Q: A phenylalanine sits on a loop of the target, an S1 motif domain-containing protein from Actinomycetes, and an 87-residue helical minibinder is modelled against it.

Target sequence: MSTWDEFVAGHAVGDVVTARVEKVVPFGALLTVDAGFPGLLPGAGALEVGTHVPVRIAEFDADAQRMRFATA

Starting binder: MNEKYKKLLKKFSYKQIGILFKKAVEYDIENDEDPFYSEEELEEMLKQFEEYAKVKAKEGDEISDDDLEDIVTFMDFIFGDVLDEIL

Predicted starting complex, target first:
Amino acid sequence: MSTWDEFVAGHAVGDVVTARVEKVVPFGALLTVDAGFPGLLPGAGALEVGTHVPVRIAEFDADAQRMRFATA
Amino acid sequence: MNEKYKKLLKKFSYKQIGILFKKAVEYDIENDEDPFYSEEELEEMLKQFEEYAKVKAKEGDEISDDDLEDIVTFMDFIFGDVLDEIL
């Protein structure tokens, strides 16, 4: 099990990671990385819940232990 | 924090949420000290929301509890501190 600090230490803004699509909404998609931390891909096109897609880490939010994603 | 936004937004129609989204986008662009999203990215999100709101308005203006949670979660993710300034 990775802590948030361990996960962040292994990654950087600009990294492309694979994340699972958890929910698709009008503004984008909520995804989770394998470590269990969530992120938001705003303005996402047609994605399917349950699929894994590449996303780019745009920002880490340590207070909420989440990420902002962008298209890869 | 999400409960505060849920209470405030529960009274909004889908159309009013779209107006709020647009105001949040405009505020973020005008205060561009930290440009996390480009103007093109923000405009695309607005376009997608406007299409969504048109579909939902055909079903009625009242926001379902499930949709409200989704909308609040995404607006908080995207705009965070900006929401405090416009709400």
């Amino acid at each position: 099990m990775s802590t948030w600090d361990e996960f962040v230490a292994g990654h950087a803004v600009g990294d492309v990671v694979t994340a699972r699509v958890e929910k698709v909404v009008p503004f984008g998609a909520l995804l989770t990385v394998d470590a269990g931390f969530p992120g938001l891909l705003p303005g996402a096109g047609a994605l399917e819940v349950g699929t894994h897609v590449p996303v780019r880490i745009a920002e880490f939010d340590a207070d909420a232990q989440r990420m902002r994603f962008a298209t890869a | 924090m999400n409960e505060k936004y849920k209470k405030l937004l529960k009274k909004f129609s889908y159309k009013q949420i779209g107006i709020l989204f647009k105001k949040a986008v405009e505020y973020d662009i005008e205060n561009d000290e930290d440009p996390f999203y480009s103007e093109e990215e923000l405009e695309e999100m607005l376009k997608q929301f406007e299409e969504y709101a048109k579909v939902k308005a055909k079903e009625g203006d009242e926001i379902s509890d499930d949709d409200l949670e989704d909308i609040v979660t995404f607006m908080d993710f995207i705009f965070g501190d900006v929401l405090d300034e416009i709400l």

What surrounds that ring?

A: That is target F27. Nearby lie the target's nonpolar V25, P26, L30, L40 and P42, bordered by charged K23, E59, R66 and R68. Every structure and outcome here is computed, not measured. Each trial makes substitutions in the binder and compares the result with the parent sequence, the best design so far.

Q: The first trial makes F36A, F74V and I78E. Better, worse or tie?

A: A predicted tie, so the parent sequence stays. Loop residue 36 loses target E59 and only grazes R68. In helix 4, the smaller V74 keeps target V25, F27 and L40, while E78 still meets L40. Trimming both rings shows no clear net cost here.

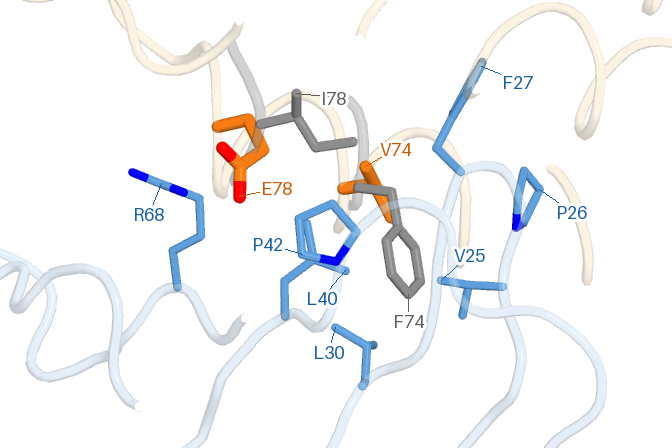
F74V and I78E near target V25, F27 and L40, with old side chains gray, new ones orange and target residues blue. Dashes in these pictures mark polar contacts in a single prediction; the text counts only contacts that most of the models share.

Q: After Y37F, S38T and F74A, how well does the binder bind?

A: Far better, by prediction, and this becomes the parent sequence. Without its hydroxyl, loop residue F37 adds target L40 to P42 and R68; T38 brushes R68. A74 keeps only target V25 and F27. Binder Q48 trades its hydrogen bond to target G43 for contact with F27. A small residue at 74 may let the helix settle closer, but the three substitutions share the credit.

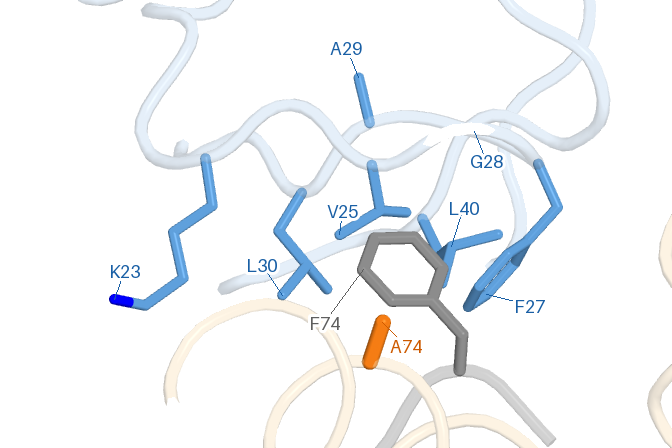
F74A beside target V25, F27, L30 and L40.

Q: Does binding survive D28Q, I29L and D66K intact?

A: Yes, it is predicted to improve, and all three are kept. These positions, in helices 2 and 4, make no steady target contact before or after. Elsewhere, binder F36 gains target F60, and binder E69 forms a salt bridge with target K23, so the benefit may be indirect.

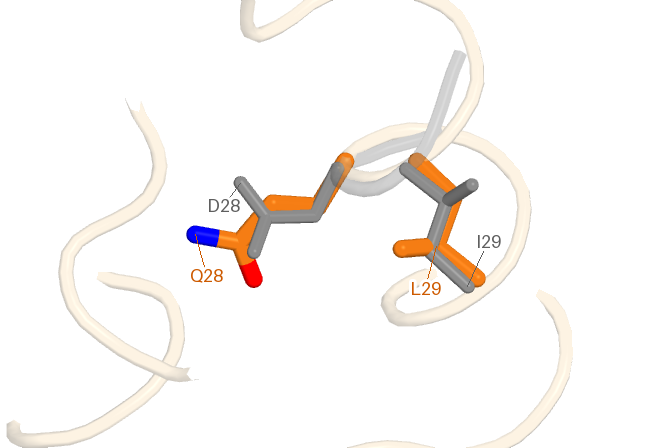
D28Q and I29L, with no target residue close enough to draw.

Q: Where do F36K, M45L and F77L leave it against the parent sequence?

A: Far behind in the prediction, with no reliable binding arrangement. In the parent sequence, F36 lies against target E59 to D61 and R66 to R68. M45, in helix 3, covers target F27 and P42, and F77, in helix 4, spans target L30, P38, G39, L40 and R66. Losing two broadly engaged rings together is a plausible cause.

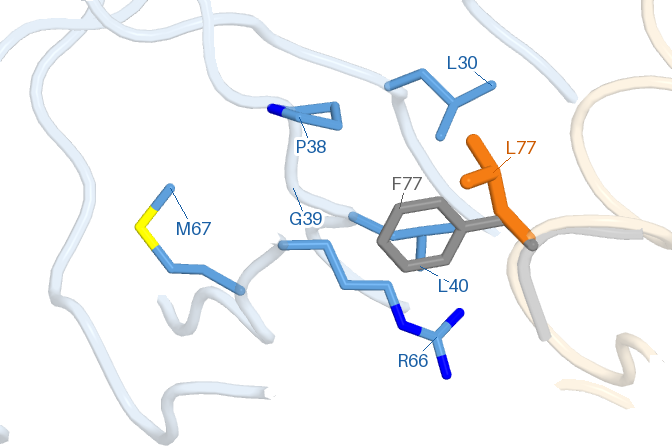
F77L laid onto the parent sequence's pose, near target L30, L40 and R66.

Q: Is the F21E, M75D, F77Y variant a downgrade?

A: Yes, a large predicted one, and the model cannot place it with confidence. F21, in helix 2, rests on target F27, which M75 skims. Two carboxylates probably suit that nonpolar ring poorly, and Y77 brings a hydroxyl to a largely nonpolar patch.

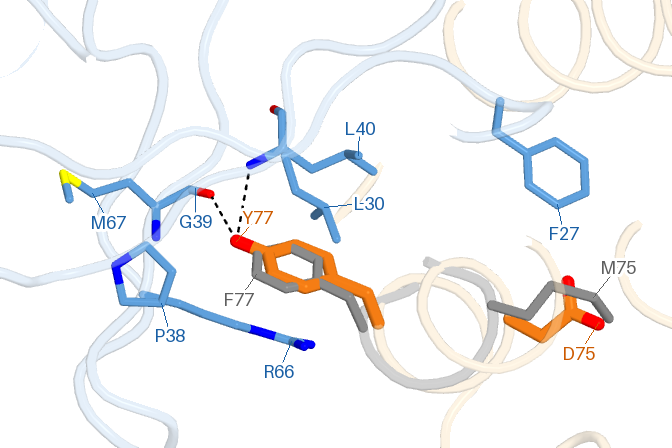
F77Y and M75D near target F27, L30, L40 and R66.

Q: K15L, Q16E and L20V: better, worse or tie?

A: Better, the model says, making this the parent sequence. All three sit in helix 2 without steady target contact, and binder E69 actually loses its salt bridge to target K23. The contacts do not explain the gain.

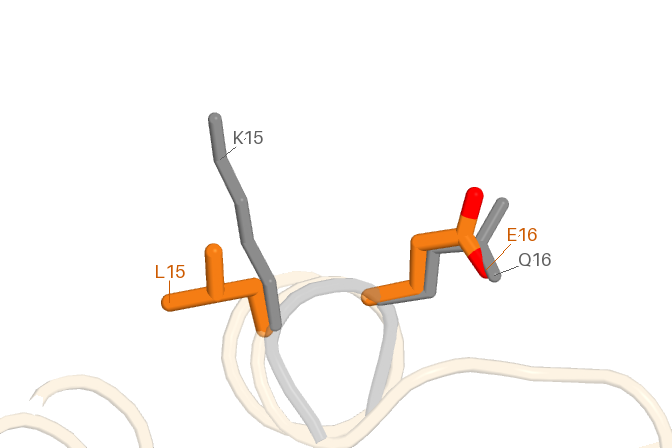
K15L and Q16E, with no target residue within drawing range.

Q: How well does it bind after D32K, E51K and I78V?

A: Probably about as well as before, so none is kept. The charge reversals, in a loop and helix 3, lie off the interface. Shortening I78 loosens its contact with target F27 and L40, while binder A74 gains target L30 and M75 settles against F27, perhaps compensating.

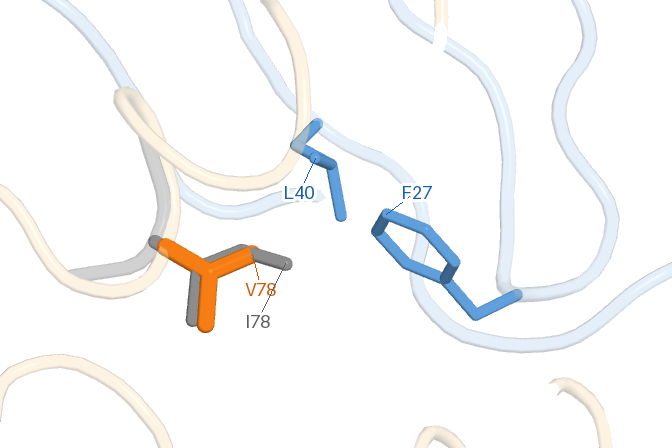
I78V beside target F27 and L40.

Q: Does binding hold up under M1Q, F36Y and M75R?

A: No, it is predicted to weaken sharply, with no dependable placement. Position 1 has no steady target contact to lose. The added hydroxyl may disturb the fit of residue 36 along the target's E59 and R68 strands, or R75 may sit badly beside target F27.

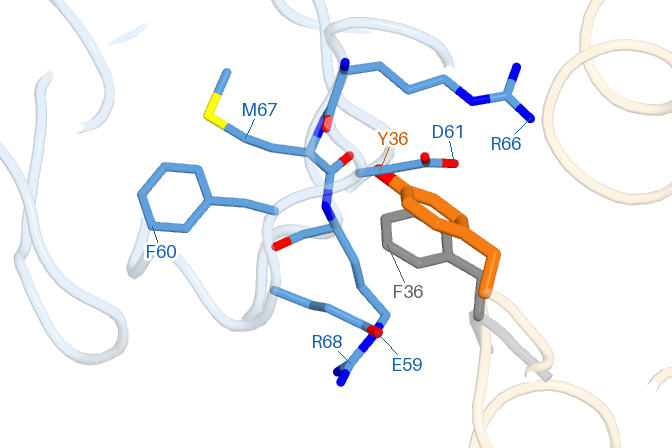
F36Y near target E59, F60, D61 and R68.

Q: Where does the M45I, F49M, F77H variant stand?

A: Far behind the parent sequence, as modelled. In helix 3, I45 still meets target F27 and P42, and M49 still meets P26 and F27. H77 keeps the backbone hydrogen bond to target R66 but loses L40, and binder T73 leaves target K23. A smaller, more polar ring may cover the leucines less well.

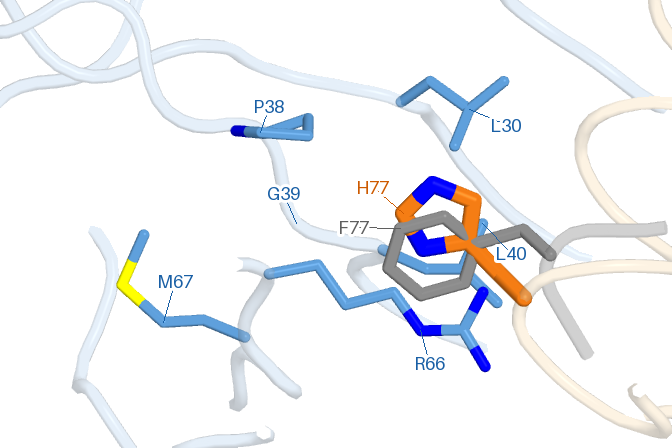
H77, replacing F77, near target L30, L40 and R66.

Q: Should F21V, M45W and F49Y count as a downgrade?

A: Yes, a steep one in the prediction. All three still touch target F27, but binder F37 and E41 lose target P42, and Q48 loses F27. The bulky tryptophan may push its neighbours away, though its effect is not isolated.

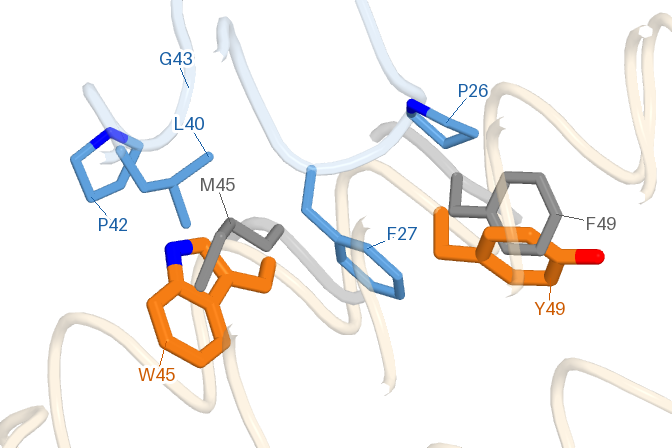
M45W and F49Y near target P26, F27 and P42.

Q: Better, worse or tie for F21M, A74G and F77M?

A: Predicted to be much worse. Both methionines keep their predecessors' partners, but flexible chains may fit less snugly than flat rings. G74 loses target V25 and scarcely reaches F27, and glycine also tends to destabilize helices.

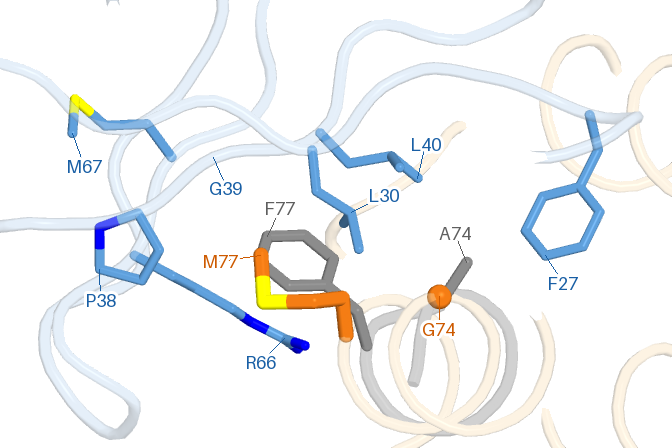
F77M and A74G near target F27, L30, L40 and R66.

Q: After F21L, E41Y and D70E, how well does it bind?

A: Probably far less well. L21 no longer holds target F27. Tyrosine at 41, in helix 3, keeps target P42 but forfeits the salt bridge to R68. E70, in helix 4, keeps its charge yet loses the bridge to target K23, suggesting that side-chain length matters too.

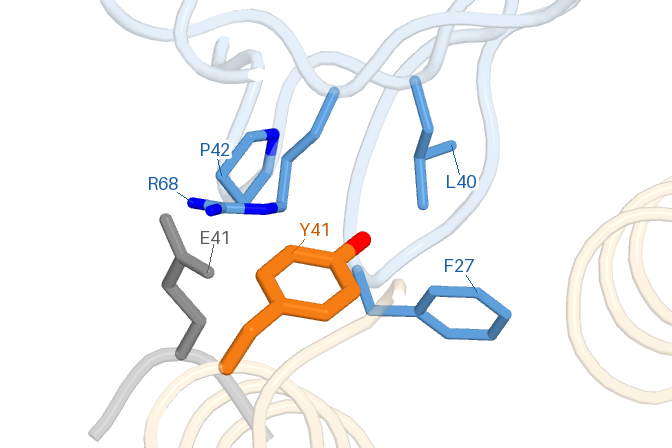
E41Y near target P42 and R68.

Q: Does binding survive D70E, T73S and F77A?

A: No, it drops steeply in the model, which finds no convincing complex. All three alter the same face of helix 4. D70 pairs with target K23, T73 touches K23 and L30, and alanine cannot cover the patch under F77. The losses may compound.

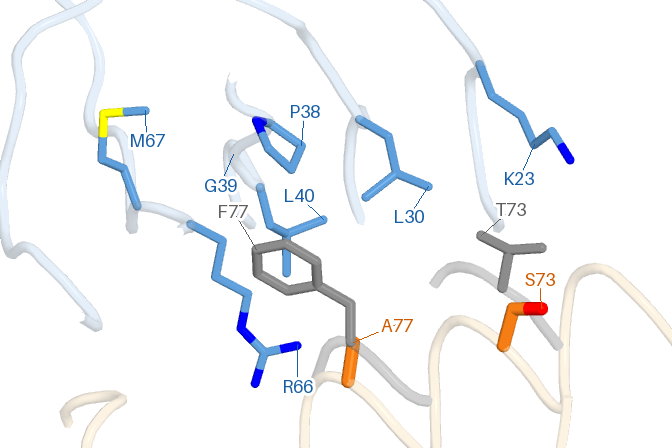
F77A and T73S near target K23, L30, L40 and R66.

Q: Where do F21L, I71V and A74L put the design?

A: Far behind by prediction, and its position on the target is uncertain. All three alter side chains around target F27, though I71 makes only light contact. Leucine may crowd the space A74 occupies against target V25 and F27, but the starting design fits phenylalanine there, so size alone is an incomplete explanation.

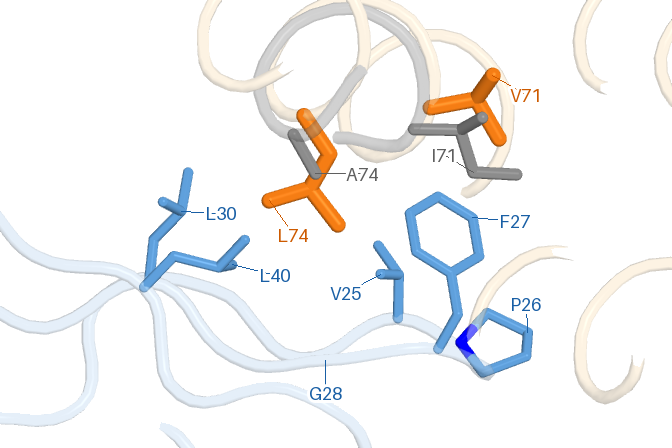
A74L and I71V near target V25, P26 and F27.

Q: Is M1S with E30N and E62H a downgrade?

A: No, a predicted upgrade, and it becomes the parent sequence. The N-terminus, helix 2 position 30 and loop position 62 make no steady target contact either way. Two negative charges go, but the contacts offer no explanation.

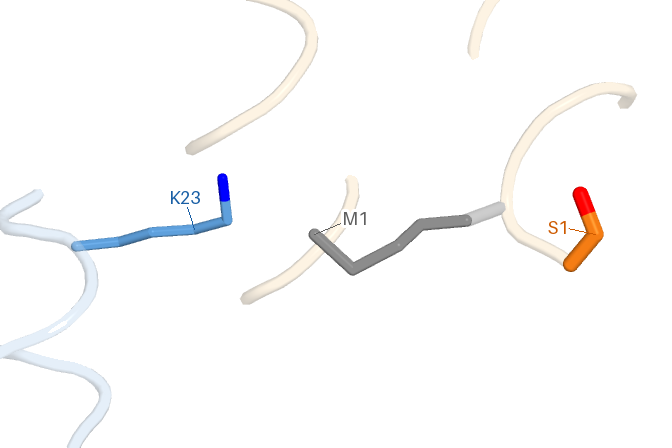
M1S, with target K23 drawn nearby.

Q: F21L, F36Y and Q48R: better, worse or tie?

A: Far worse, as computed. L21 again lets go of target F27. Y36 hydrogen-bonds to the backbone of target M67 and R68 but loses F60 and R66. R48 leaves target F27 and bonds to the G43 backbone. The new polar contacts apparently do not repay the lost packing.

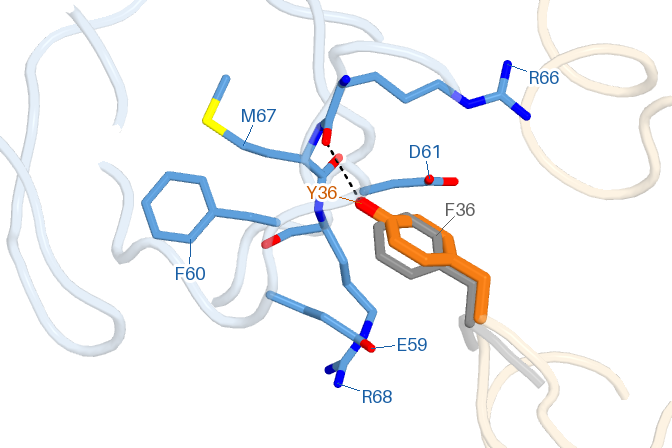
F36Y beside target F60, R66, M67 and R68.

Q: How well does it bind with E41Q, E69Q and A74E?

A: Probably far less well, and no trustworthy arrangement emerges. Q41 removes the charge paired with target R68, while E69 only brushes target K23. E74 puts a carboxylate where alanine meets nonpolar target V25 and F27, which is likely costly.

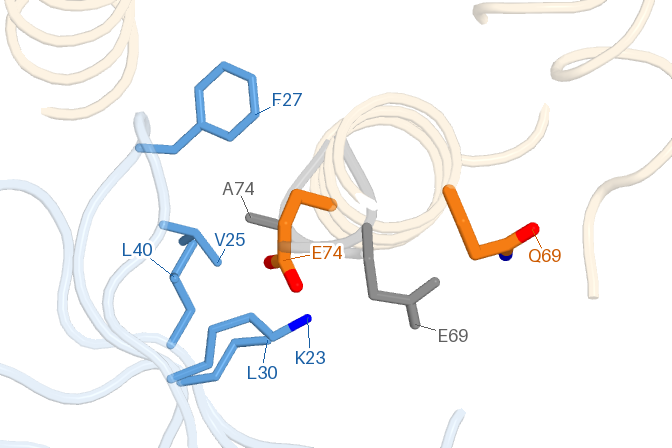
A74E and E69Q near target K23, V25 and F27.

Q: Does binding come through E41Q, Y52F and F77W intact?

A: No, it is predicted to weaken greatly. Q41 keeps a hydrogen bond to target R68 but loses the salt bridge and P42. F52, in helix 3, still meets target P26. W77 keeps its partners, yet binder T73 loses target K23 and L30, and F36 loses F60, as if the larger ring shifts the fit.

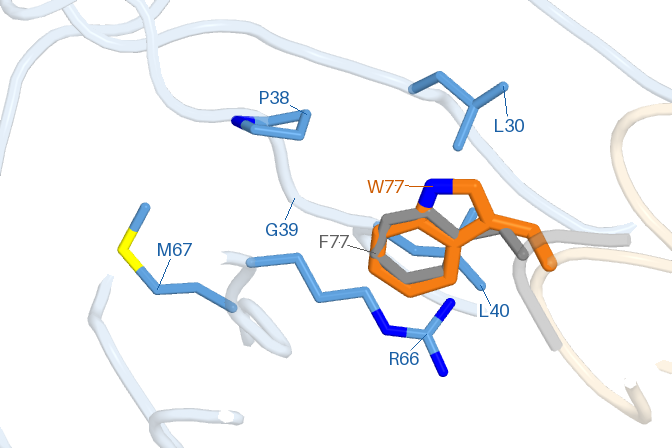
F77W near target L30, P38, L40 and R66.

Q: Which design comes out best?

A: The one formed on adding M1S, E30N and E62H. It also carries Y37F, S38T, F74A, D28Q, I29L, D66K, K15L, Q16E and L20V, and is predicted to bind far better than the start, with a confidently modelled interface.

Final binder: SNEKYKKLLKKFSYLEIGIVFKKAVEYQLNNDEDPFFTEEELEEMLKQFEEYAKVKAKEGDHISDKDLEDIVTAMDFIFGDVLDEIL

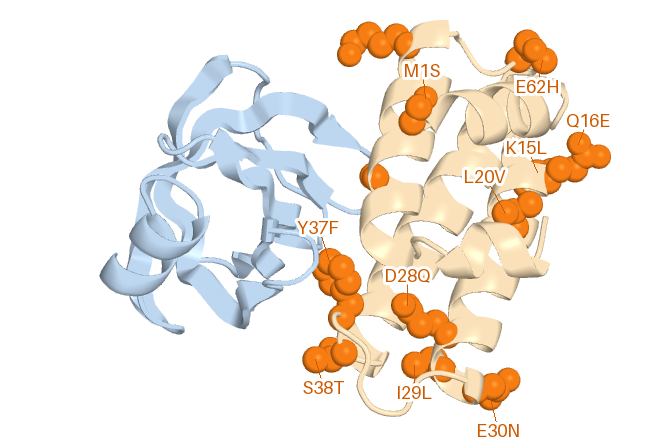
The final complex, with the target pale blue, the binder pale orange and side chains that differ from the start as orange spheres.

Q: What does this target want from a binder?

A: The predictions favor a largely nonpolar enclosure for target F27, built from binder F21, M45, Q48, F49, A74 and I78, with Y52 on neighbouring P26. They favor phenylalanine at 77 over target L30 and L40, at 37 against L40 and P42, and at 36 along the E59 and R68 strands. At the rim, they favor E41 paired with target R68, and D70 and T73 against K23. Position 78 seems more tolerant, and sites away from the interface are worth varying.

Substitutions always come in threes, so individual effects remain inferences. Still, every variant replacing F21, E41, M45 or F77 is predicted to do far worse. The predictions also argue against tyrosine or lysine at 36, a longer acid at 70, glycine or leucine at 74, and new charges at 21, 74 or 75, beside target F27.